# Antibody Fv mutations against a RelE/ParE family toxin

The target was a type II toxin-antitoxin system RelE/ParE family toxin from Alphaproteobacteria.

Target sequence: MFRLRIAAAARADMDSIADFIRRDNPVRAESFIEEVARKIETIAERPMSFPLRTDLEGSFRSALHGSYLVIFGVRDEEVVIARVVHGARDIENLL

Starting Fv, with heavy (H:) and light (L:) chains each numbered sequentially: VH: QVQLQQSRAELARPGASVKMSCKASGYDSLTHPMQWVKQRPGQALEWIGYIVMLIDLKKNNQKFKDKATLTADKSSSTAYMQLSSLTSDDSAVYYCARDHGRKGYWGQGTTLTVSS VL: DIVLTQSPAILSVTPGDSVSLSCRASQSVNNYLHWYQQRSHESPRLLITYASILASGIPSRFSGNGSGTDFTLNINSVETEDFGMYFCQQIQELPATFGGGTKLEIK

A model of the two together, with the target as the first chain:
Amino acid sequence: MFRLRIAAAARADMDSIADFIRRDNPVRAESFIEEVARKIETIAERPMSFPLRTDLEGSFRSALHGSYLVIFGVRDEEVVIARVVHGARDIENLL
Amino acid sequence: QVQLQQSRAELARPGASVKMSCKASGYDSLTHPMQWVKQRPGQALEWIGYIVMLIDLKKNNQKFKDKATLTADKSSSTAYMQLSSLTSDDSAVYYCARDHGRKGYWGQGTTLTVSS
Amino acid sequence: DIVLTQSPAILSVTPGDSVSLSCRASQSVNNYLHWYQQRSHESPRLLITYASILASGIPSRFSGNGSGTDFTLNINSVETEDFGMYFCQQIQELPATFGGGTKLEIK
Repeated sequence: MFRLRIAAAARADMDSIADFIRRDNPVRAESFIEEVARKIETIAERPMSFPLRTDLEGSFRSALHGSYLVIFGVRDEEVVIARVVHGARDIENLL
Repeated sequence: QVQLQQSRAELARPGASVKMSCKASGYDSLTHPMQWVKQRPGQALEWIGYIVMLIDLKKNNQKFKDKATLTADKSSSTAYMQLSSLTSDDSAVYYCARDHGRKGYWGQGTTLTVSS
Repeated sequence: DIVLTQSPAILSVTPGDSVSLSCRASQSVNNYLHWYQQRSHESPRLLITYASILASGIPSRFSGNGSGTDFTLNINSVETEDFGMYFCQQIQELPATFGGGTKLEIK
């Protein structure tokens, strides 16, 4: 089991996405939070089963959840969740 | 089955701090938002905030921003709430709770008494 | 913050009566409103979710209706176990505020 750390930017991403969703659908905002939290749990259990992002500088991996990507790195048996972004975004400029 | 077990009643002096706990059991307890609610005797419920324990994602009611601090220990599936700078207005029963679909789960409550 | 106003504050009835409790929101909450029962010295108990959906294990004599700003909890043929406090809560936006409550008491 890898240690799990959530970067401040990733927390801000999830918070902002949930707030945006809540404007129109509070139920979906809550389910989004739950679903992303479960995806992050899966990432921490088996981080190497998710693809490397060769289009990004550094050793980042991504996991798809719906229309969102969870961007993370793995180092010294620690998983660091770096960002949570809508899949169409230009991710290179966010890292 | 989901269960929320809260810590014992607290007696504190004005100006002190207390930290109370809510231990969750059942599936998805770390990934589902857990809410904290205040109820002074004979009064309505006040929403304090929530925490998602696995990812330490929090929202606080602005009214409680400087009063209540929400934390968690995910290895023990336990959420914590610390109340600081206590006054008599903080004397209340505090609940942890979560709703999931058509089911609501509430802890038994922790009574805080702040006396001079 | 969204203010929920419950009325009446106290409702005195005889077992067997049918009653309606009101919850009015200061702005639209669509159908994102829950109802709770709290008996004396107990934790709140979820009765109705999303204005009209009966929570698991709740007797069918409870029902809810309304949307937007005006909501009603109905209790058909009140039983002795139904006396206590009733609260509404909105989850349209945070903070997820509660109403002031209605006390249902025996006449």

All structures and binding outcomes here were computed predictions, with no experiment behind them.

## The target's R22–V27 stretch and the heavy-chain loops

Round 1 tried H:D56E + L:Y32W + L:Q92R, and predicted binding was stronger than for the starting design. In CDR-L1, the larger L:W32 kept the tyrosine's contact with target P26 and V27 and also covered N25. In CDR-L3, L:R92 hydrogen-bonded to the backbone of target R22 and R23, which the glutamine had only grazed, although L:I91 lost its backbone bond to R22. H:E56 in CDR-H2 gained a backbone hydrogen bond with target R11. Any of the three may have helped, and all were carried forward in the best design so far, the reference for each new round.

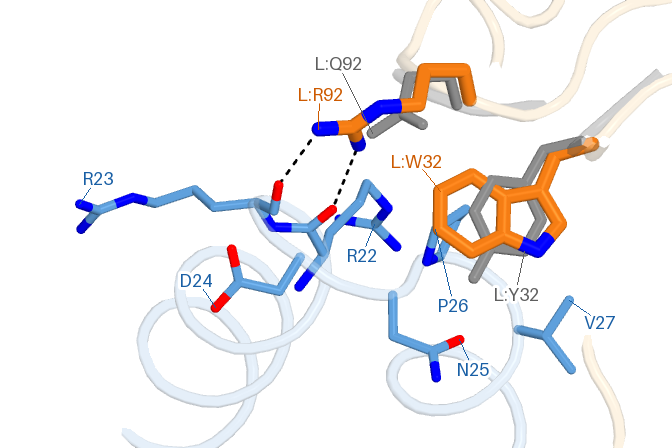
L:Y32W and L:Q92R beside target R22–V27, with old side chains gray, new ones orange and target residues blue. The close-ups each come from a single predicted structure, whose polar contacts are dashed; a bond that most other predictions lack is treated as absent in the text.

In round 2, H:D28N + H:L30M + L:L94I was predicted to be tolerated, with no gain, and was not kept. In CDR-H1, H:D28 had formed a salt bridge with target R38 while sitting near the like-charged E34. Neutral asparagine hydrogen-bonded to both, perhaps an even trade. H:M30 lost the leucine's faint contact with target E41, and L:I94 lay against target R22 as leucine had.

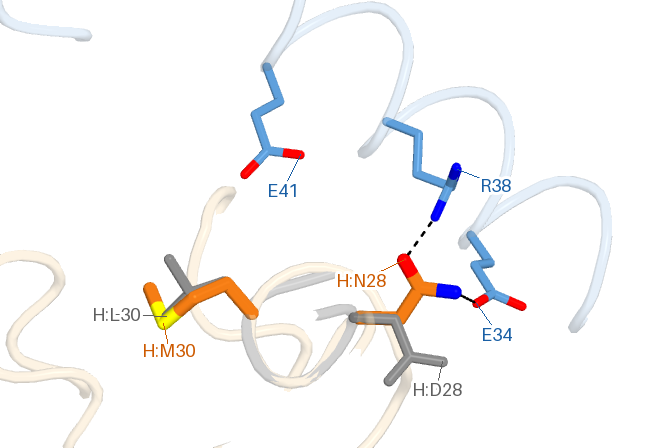
H:D28N and H:L30M with target E34, R38 and E41.

Round 3, H:P33R + H:L54M + L:R92Y, came out far behind in the prediction. H:R33 added salt bridges to target E30 and E34, where proline had simply rested on E30. However, H:M54 kept only target E41 and lost the leucine's hydrophobic contact with L4, while L:Y92 gave up arginine's backbone bonds to lie on target P26. Attractive charge pairs did not rescue the combination.

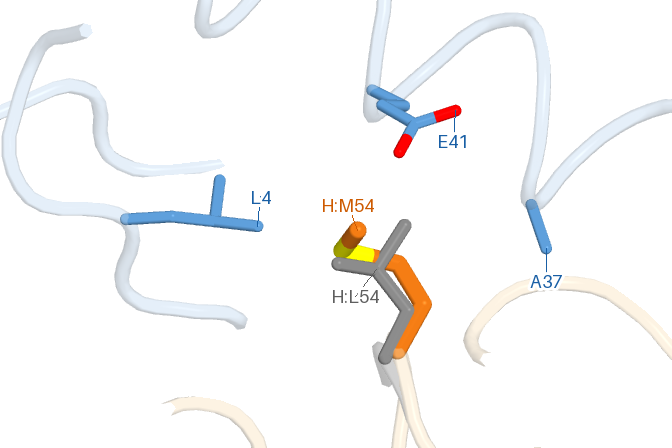
H:L54M with target L4, A37 and E41.

The modelled interaction also became much weaker in round 4, with H:T31G + H:Y50F + L:R92L. The variant could not be placed reliably on the target, so its contacts were unknown. It lacked the threonine that had rested on target A37 and R38, the hydroxyl of the lightly engaged H:Y50, and the arginine that had bonded to the target backbone.

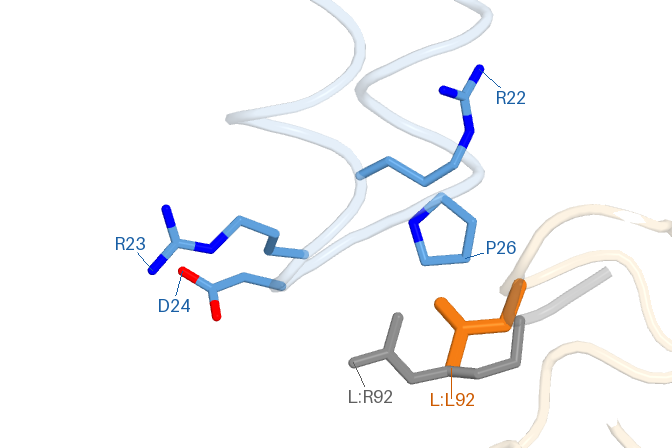
L:R92L, laid onto the earlier design's pose, with target R22, R23, D24 and P26.

Round 5 introduced H:T31N + H:D99R + L:W32G and was predicted to bind more weakly. H:N31 traded threonine's packing on target A37 and R38 for hydrogen bonds to R38 and the E34 backbone. H:R99 in CDR-H3 formed a salt bridge with target E30, which aspartate had hardly reached. Glycine, though, left target N25–V27 almost uncovered, and losing the tryptophan's broad surface may have outweighed the polar gains.

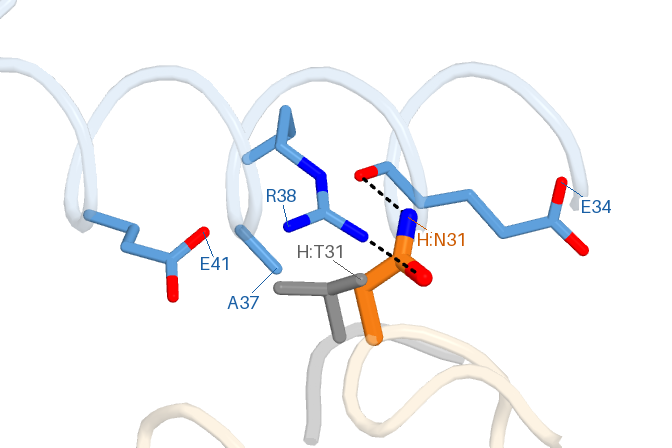
H:T31N with target E34, A37, R38 and E41.

## CDR-H2 and the target's helical face

For H:V52I + H:L57F + L:L94F in round 6, predicted binding was far weaker. H:I52 sat more closely against target I33 than valine had. H:F57 met the same target M14, D15 and I33 as leucine, and L:F94 stayed on target R22. The H:D28 salt bridge disappeared, but the contacts did not explain so large a drop.

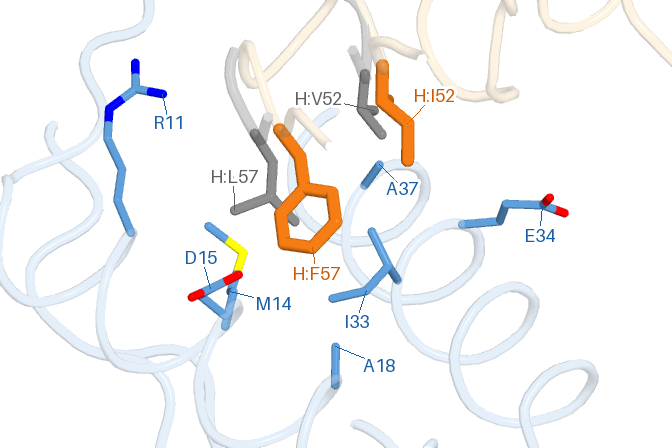
H:L57F and H:V52I with target residues including M14, D15, I33 and A37.

Round 7 combined H:T31I + H:V52L + L:L94V, which was predicted to be severely damaging. No dependable complex emerged. The mutations enlarged side chains facing target A37, R38 and I33 and shortened the one against R22. As in round 6, a bigger residue at H:52 accompanied a poor result, hinting at limited room.

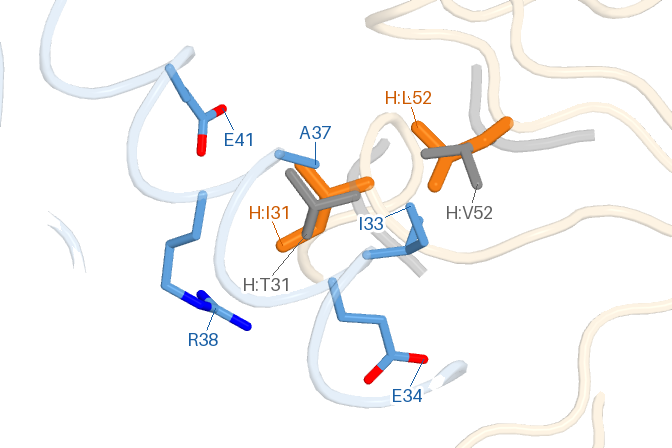
H:T31I and H:V52L with target I33, E34, A37, R38 and E41.

With H:T31P + H:L54Q + L:L94F, round 8 fell far behind in the prediction. H:P31 kept target R38 but exchanged A37 for E34. Polar H:Q54 left target L4 and E41 for A37, and neighbouring H:I55 lost target I40, while L:F94 still met R22. Weaker cover of the hydrophobic L4 and I40 was a plausible cause.

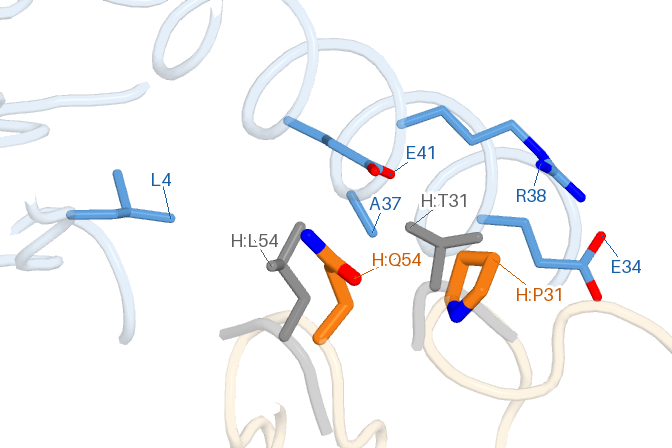
H:T31P and H:L54Q with target L4, E34, A37, R38 and E41.

Round 9, H:L54I + H:L57V + L:W32Y, was predicted to bind much more weakly, and its placement was too uncertain to read contacts from. Both leucines, previously against target L4 and E41 and against M14, D15 and I33, became residues that branch nearer the backbone. L:32 reverted to the smaller ring. Shape may therefore have mattered as well as hydrophobicity.

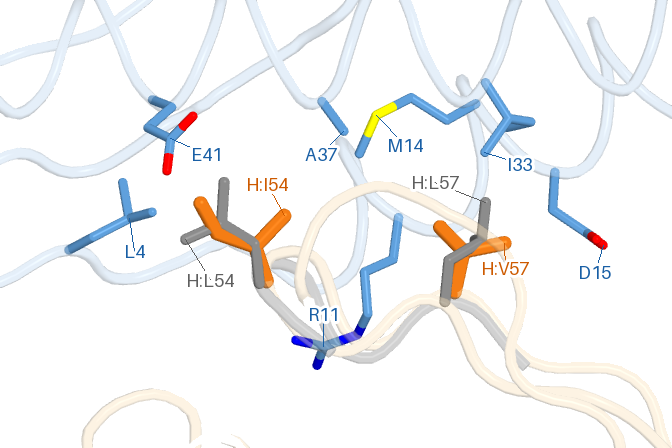
H:L54I and H:L57V with target residues including L4, M14, D15, I33 and E41.

## The light-chain loops and CDR-H1

In round 10, H:L57A + L:Y50K + L:R92L made the modelled interaction far weaker, again without a trustworthy binding position. Alanine removed most of the side chain that had covered target M14 and I33. Lysine put a charge in CDR-L2 where tyrosine had lain on hydrophobic target V27, and leucine could not supply arginine's hydrogen bonds. Their separate costs remained unknown.

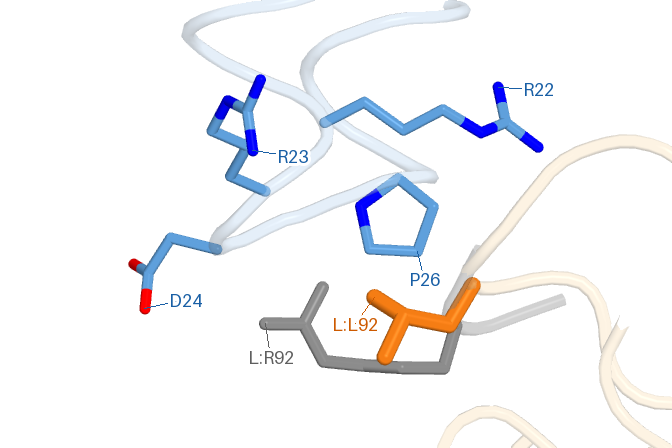
L:R92L with target R22, R23, D24 and P26.

H:L30P + H:D99G + L:I91Y, in round 11, was predicted to be strongly damaging. All three original side chains had made only slight contact. L:Y91 now rested on target P26, H:G99 stayed marginal to target E30, and H:P30 had no stable partner. H:D28 and H:H32 lost polar bonds to target R38 and E34. Proline and glycine may have disturbed the loops, though the contacts gave no clear answer.

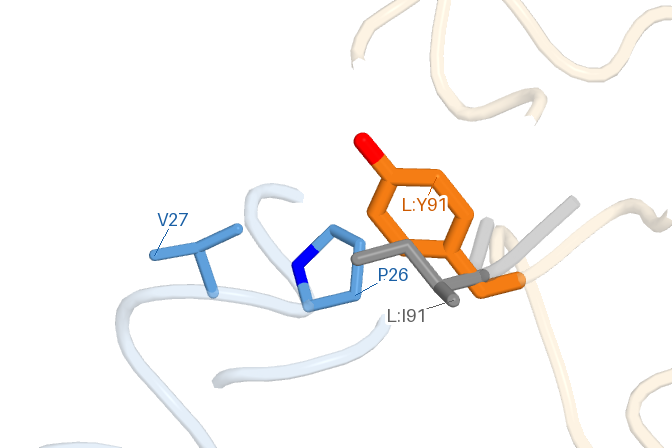
L:I91Y with target P26 and V27.

Predicted binding was far weaker for round 12, H:T31N + L:I91V + L:L94Q, which did not settle convincingly on the target. It replaced the threonine on target A37 and R38, trimmed an isoleucine near P26 and V27, and made the leucine against R22 polar. Lost nonpolar packing was a possible explanation.

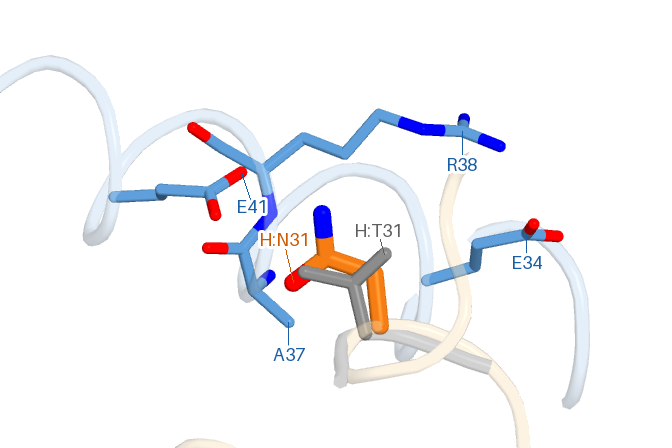
H:T31N, laid onto the earlier design's pose, with target E34, A37, R38 and E41.

Round 13 tested H:D28G alone, and predicted binding was essentially unchanged. Glycine removed both the salt bridge to target R38 and the repulsion near E34, while L:I91 regained its backbone bond to target R22. The aspartate appeared to offer little net benefit, but stayed in the best design so far.

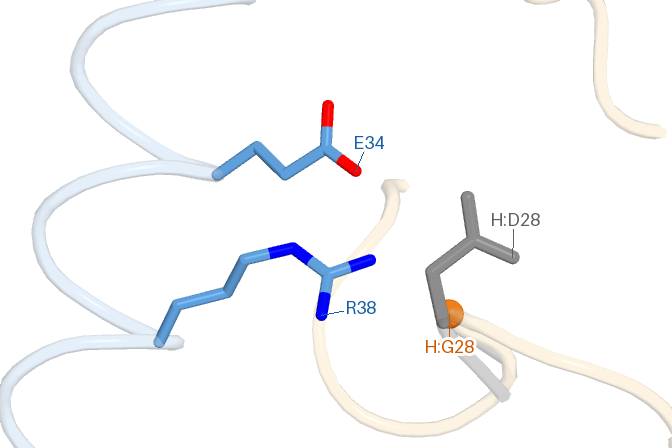
H:D28G with target E34 and R38.

## The target surface around D15, E30 and I33

Round 14, H:D28G + H:L57Y + L:R92Q, came out level in the prediction and was not adopted. H:Y57 preserved leucine's packing on target M14, D15 and I33 and added a hydrogen bond to D15. H:G28 again gave up the salt bridge, with H:Y27 now engaging target R38, and L:Q92 lost arginine's bonds to the target backbone. Gains and losses may have cancelled.

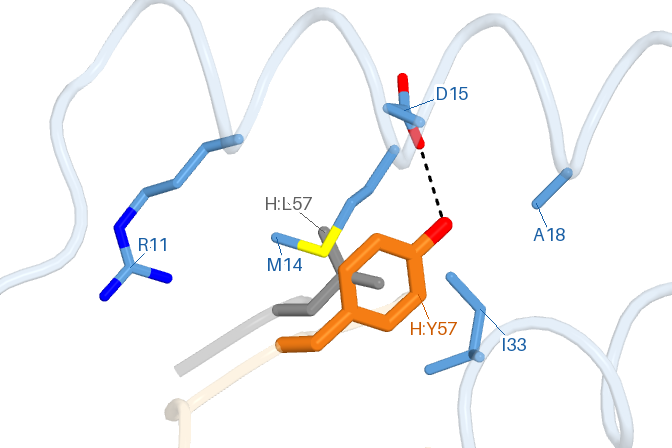
H:L57Y with target R11, M14, D15, A18 and I33.

In round 15, H:P33F alone was predicted to bind more tightly and became the best design so far. Proline had lain only against target E30, whereas the phenyl ring spread across E30, I33 and E34. It probably covered the isoleucine and the nonpolar stems of the glutamates. The gain came despite losing the H:D28 salt bridge and the hydrogen bond from H:H32 to target E34, suggesting that neither was essential.

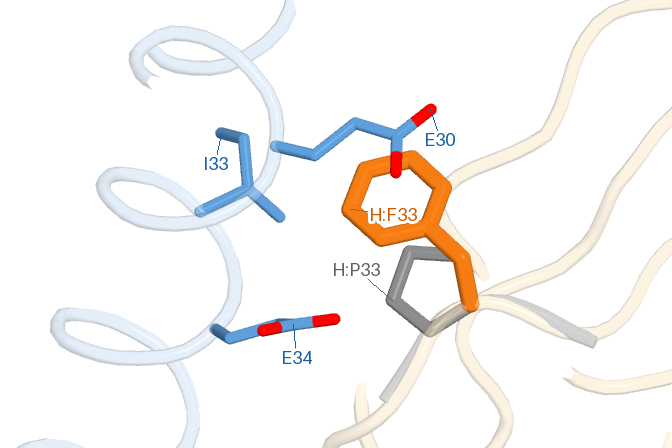
H:P33F with target E30, I33 and E34.

The modelled interaction grew stronger in round 16, with H:S29A + H:L57Y + L:A96K, and all three were kept. In CDR-L3, L:K96 formed a salt bridge with target E30, where alanine had had no lasting contact. H:Y57 lost leucine's contact with target R11 but kept the rest and again hydrogen-bonded to D15. H:29 stayed off the target before and after. H:Y50 also engaged target E30, and H:F33 gained a backbone bond to E34. Better pairing of the target's acidic groups probably helped, though no mutation was isolated.

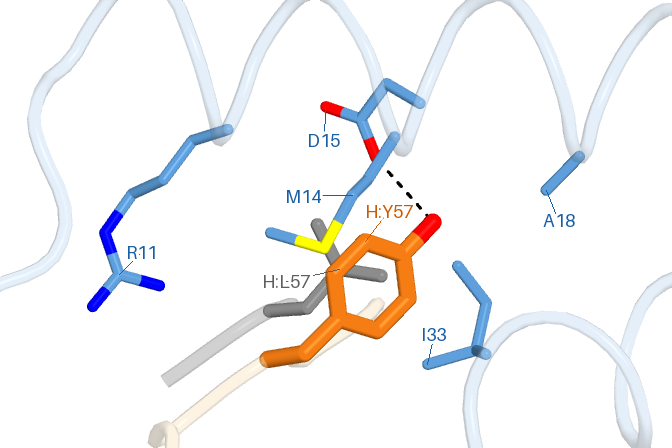
H:L57Y with target R11, M14, D15, A18 and I33.

Round 17 tried H:Y50M, which was predicted to be tolerated but no better, so tyrosine stayed. Methionine still lay against target E30 but lost the hydrogen bonds to R22 and E30. Those bonds seemed to add little in this design.

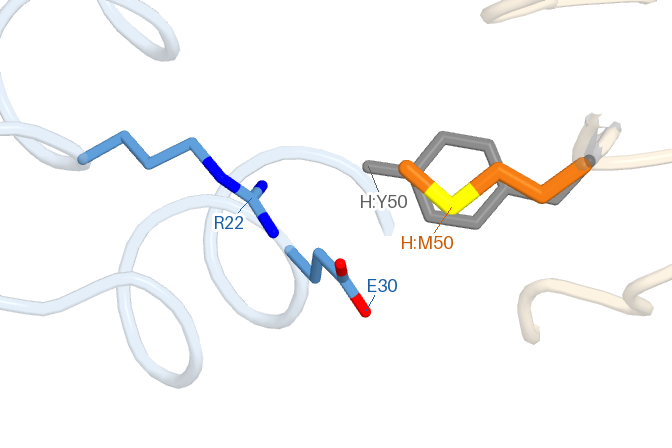
H:Y50M with target R22 and E30.

## What the predictions favored for this target

The best design overall came from round 16 and carried H:S29A + H:P33F + H:D56E + H:L57Y + L:Y32W + L:Q92R + L:A96K. It had a confidently modelled interface and was predicted to bind far more tightly than the start.

Its sequence: VH: QVQLQQSRAELARPGASVKMSCKASGYDALTHFMQWVKQRPGQALEWIGYIVMLIEYKKNNQKFKDKATLTADKSSSTAYMQLSSLTSDDSAVYYCARDHGRKGYWGQGTTLTVSS VL: DIVLTQSPAILSVTPGDSVSLSCRASQSVNNWLHWYQQRSHESPRLLITYASILASGIPSRFSGNGSGTDFTLNINSVETEDFGMYFCQQIRELPKTFGGGTKLEIK

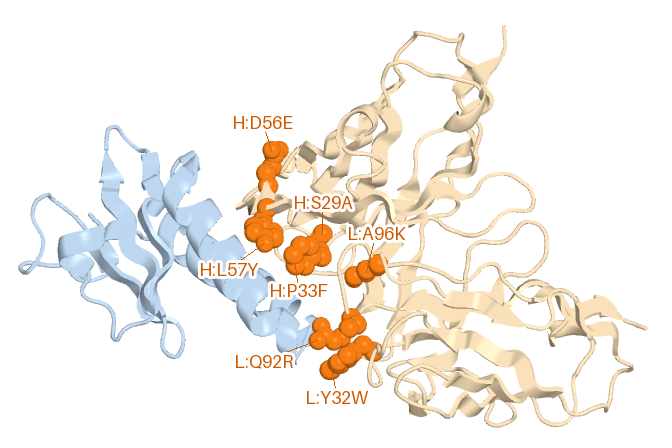
The final complex, with the target pale blue, the binder pale orange and side chains that differ from the start as orange spheres.

The predictions favored broad packing supported by well-placed polar groups. The clearest evidence was for phenylalanine at H:33, across target E30, I33 and E34. Other preferences rested on combined mutations or unchanged contacts. In the heavy chain, these were H:L54 on target L4, H:I55 on I6, M14, A37 and I40, H:T31 on A37 and R38, and a compact H:V52. In the light chain, they were aromatic L:W32 and L:Y50 over target N25–V27, and leucine or isoleucine at L:94 against R22.

The favored polar partners were H:Y57 and H:K59 for target D15, L:K96 for E30, L:R92 for the R22 backbone, and the backbone around H:E56 for R11. H:D28 could be neutral or glycine, and H:Y50 could be methionine, at no predicted cost.

The predictions argued against combinations that replaced H:T31 or H:L54, enlarged H:V52, shrank H:57 or L:W32, or put leucine or tyrosine at L:92. Extra salt bridges did not rescue designs that also gave up hydrophobic packing.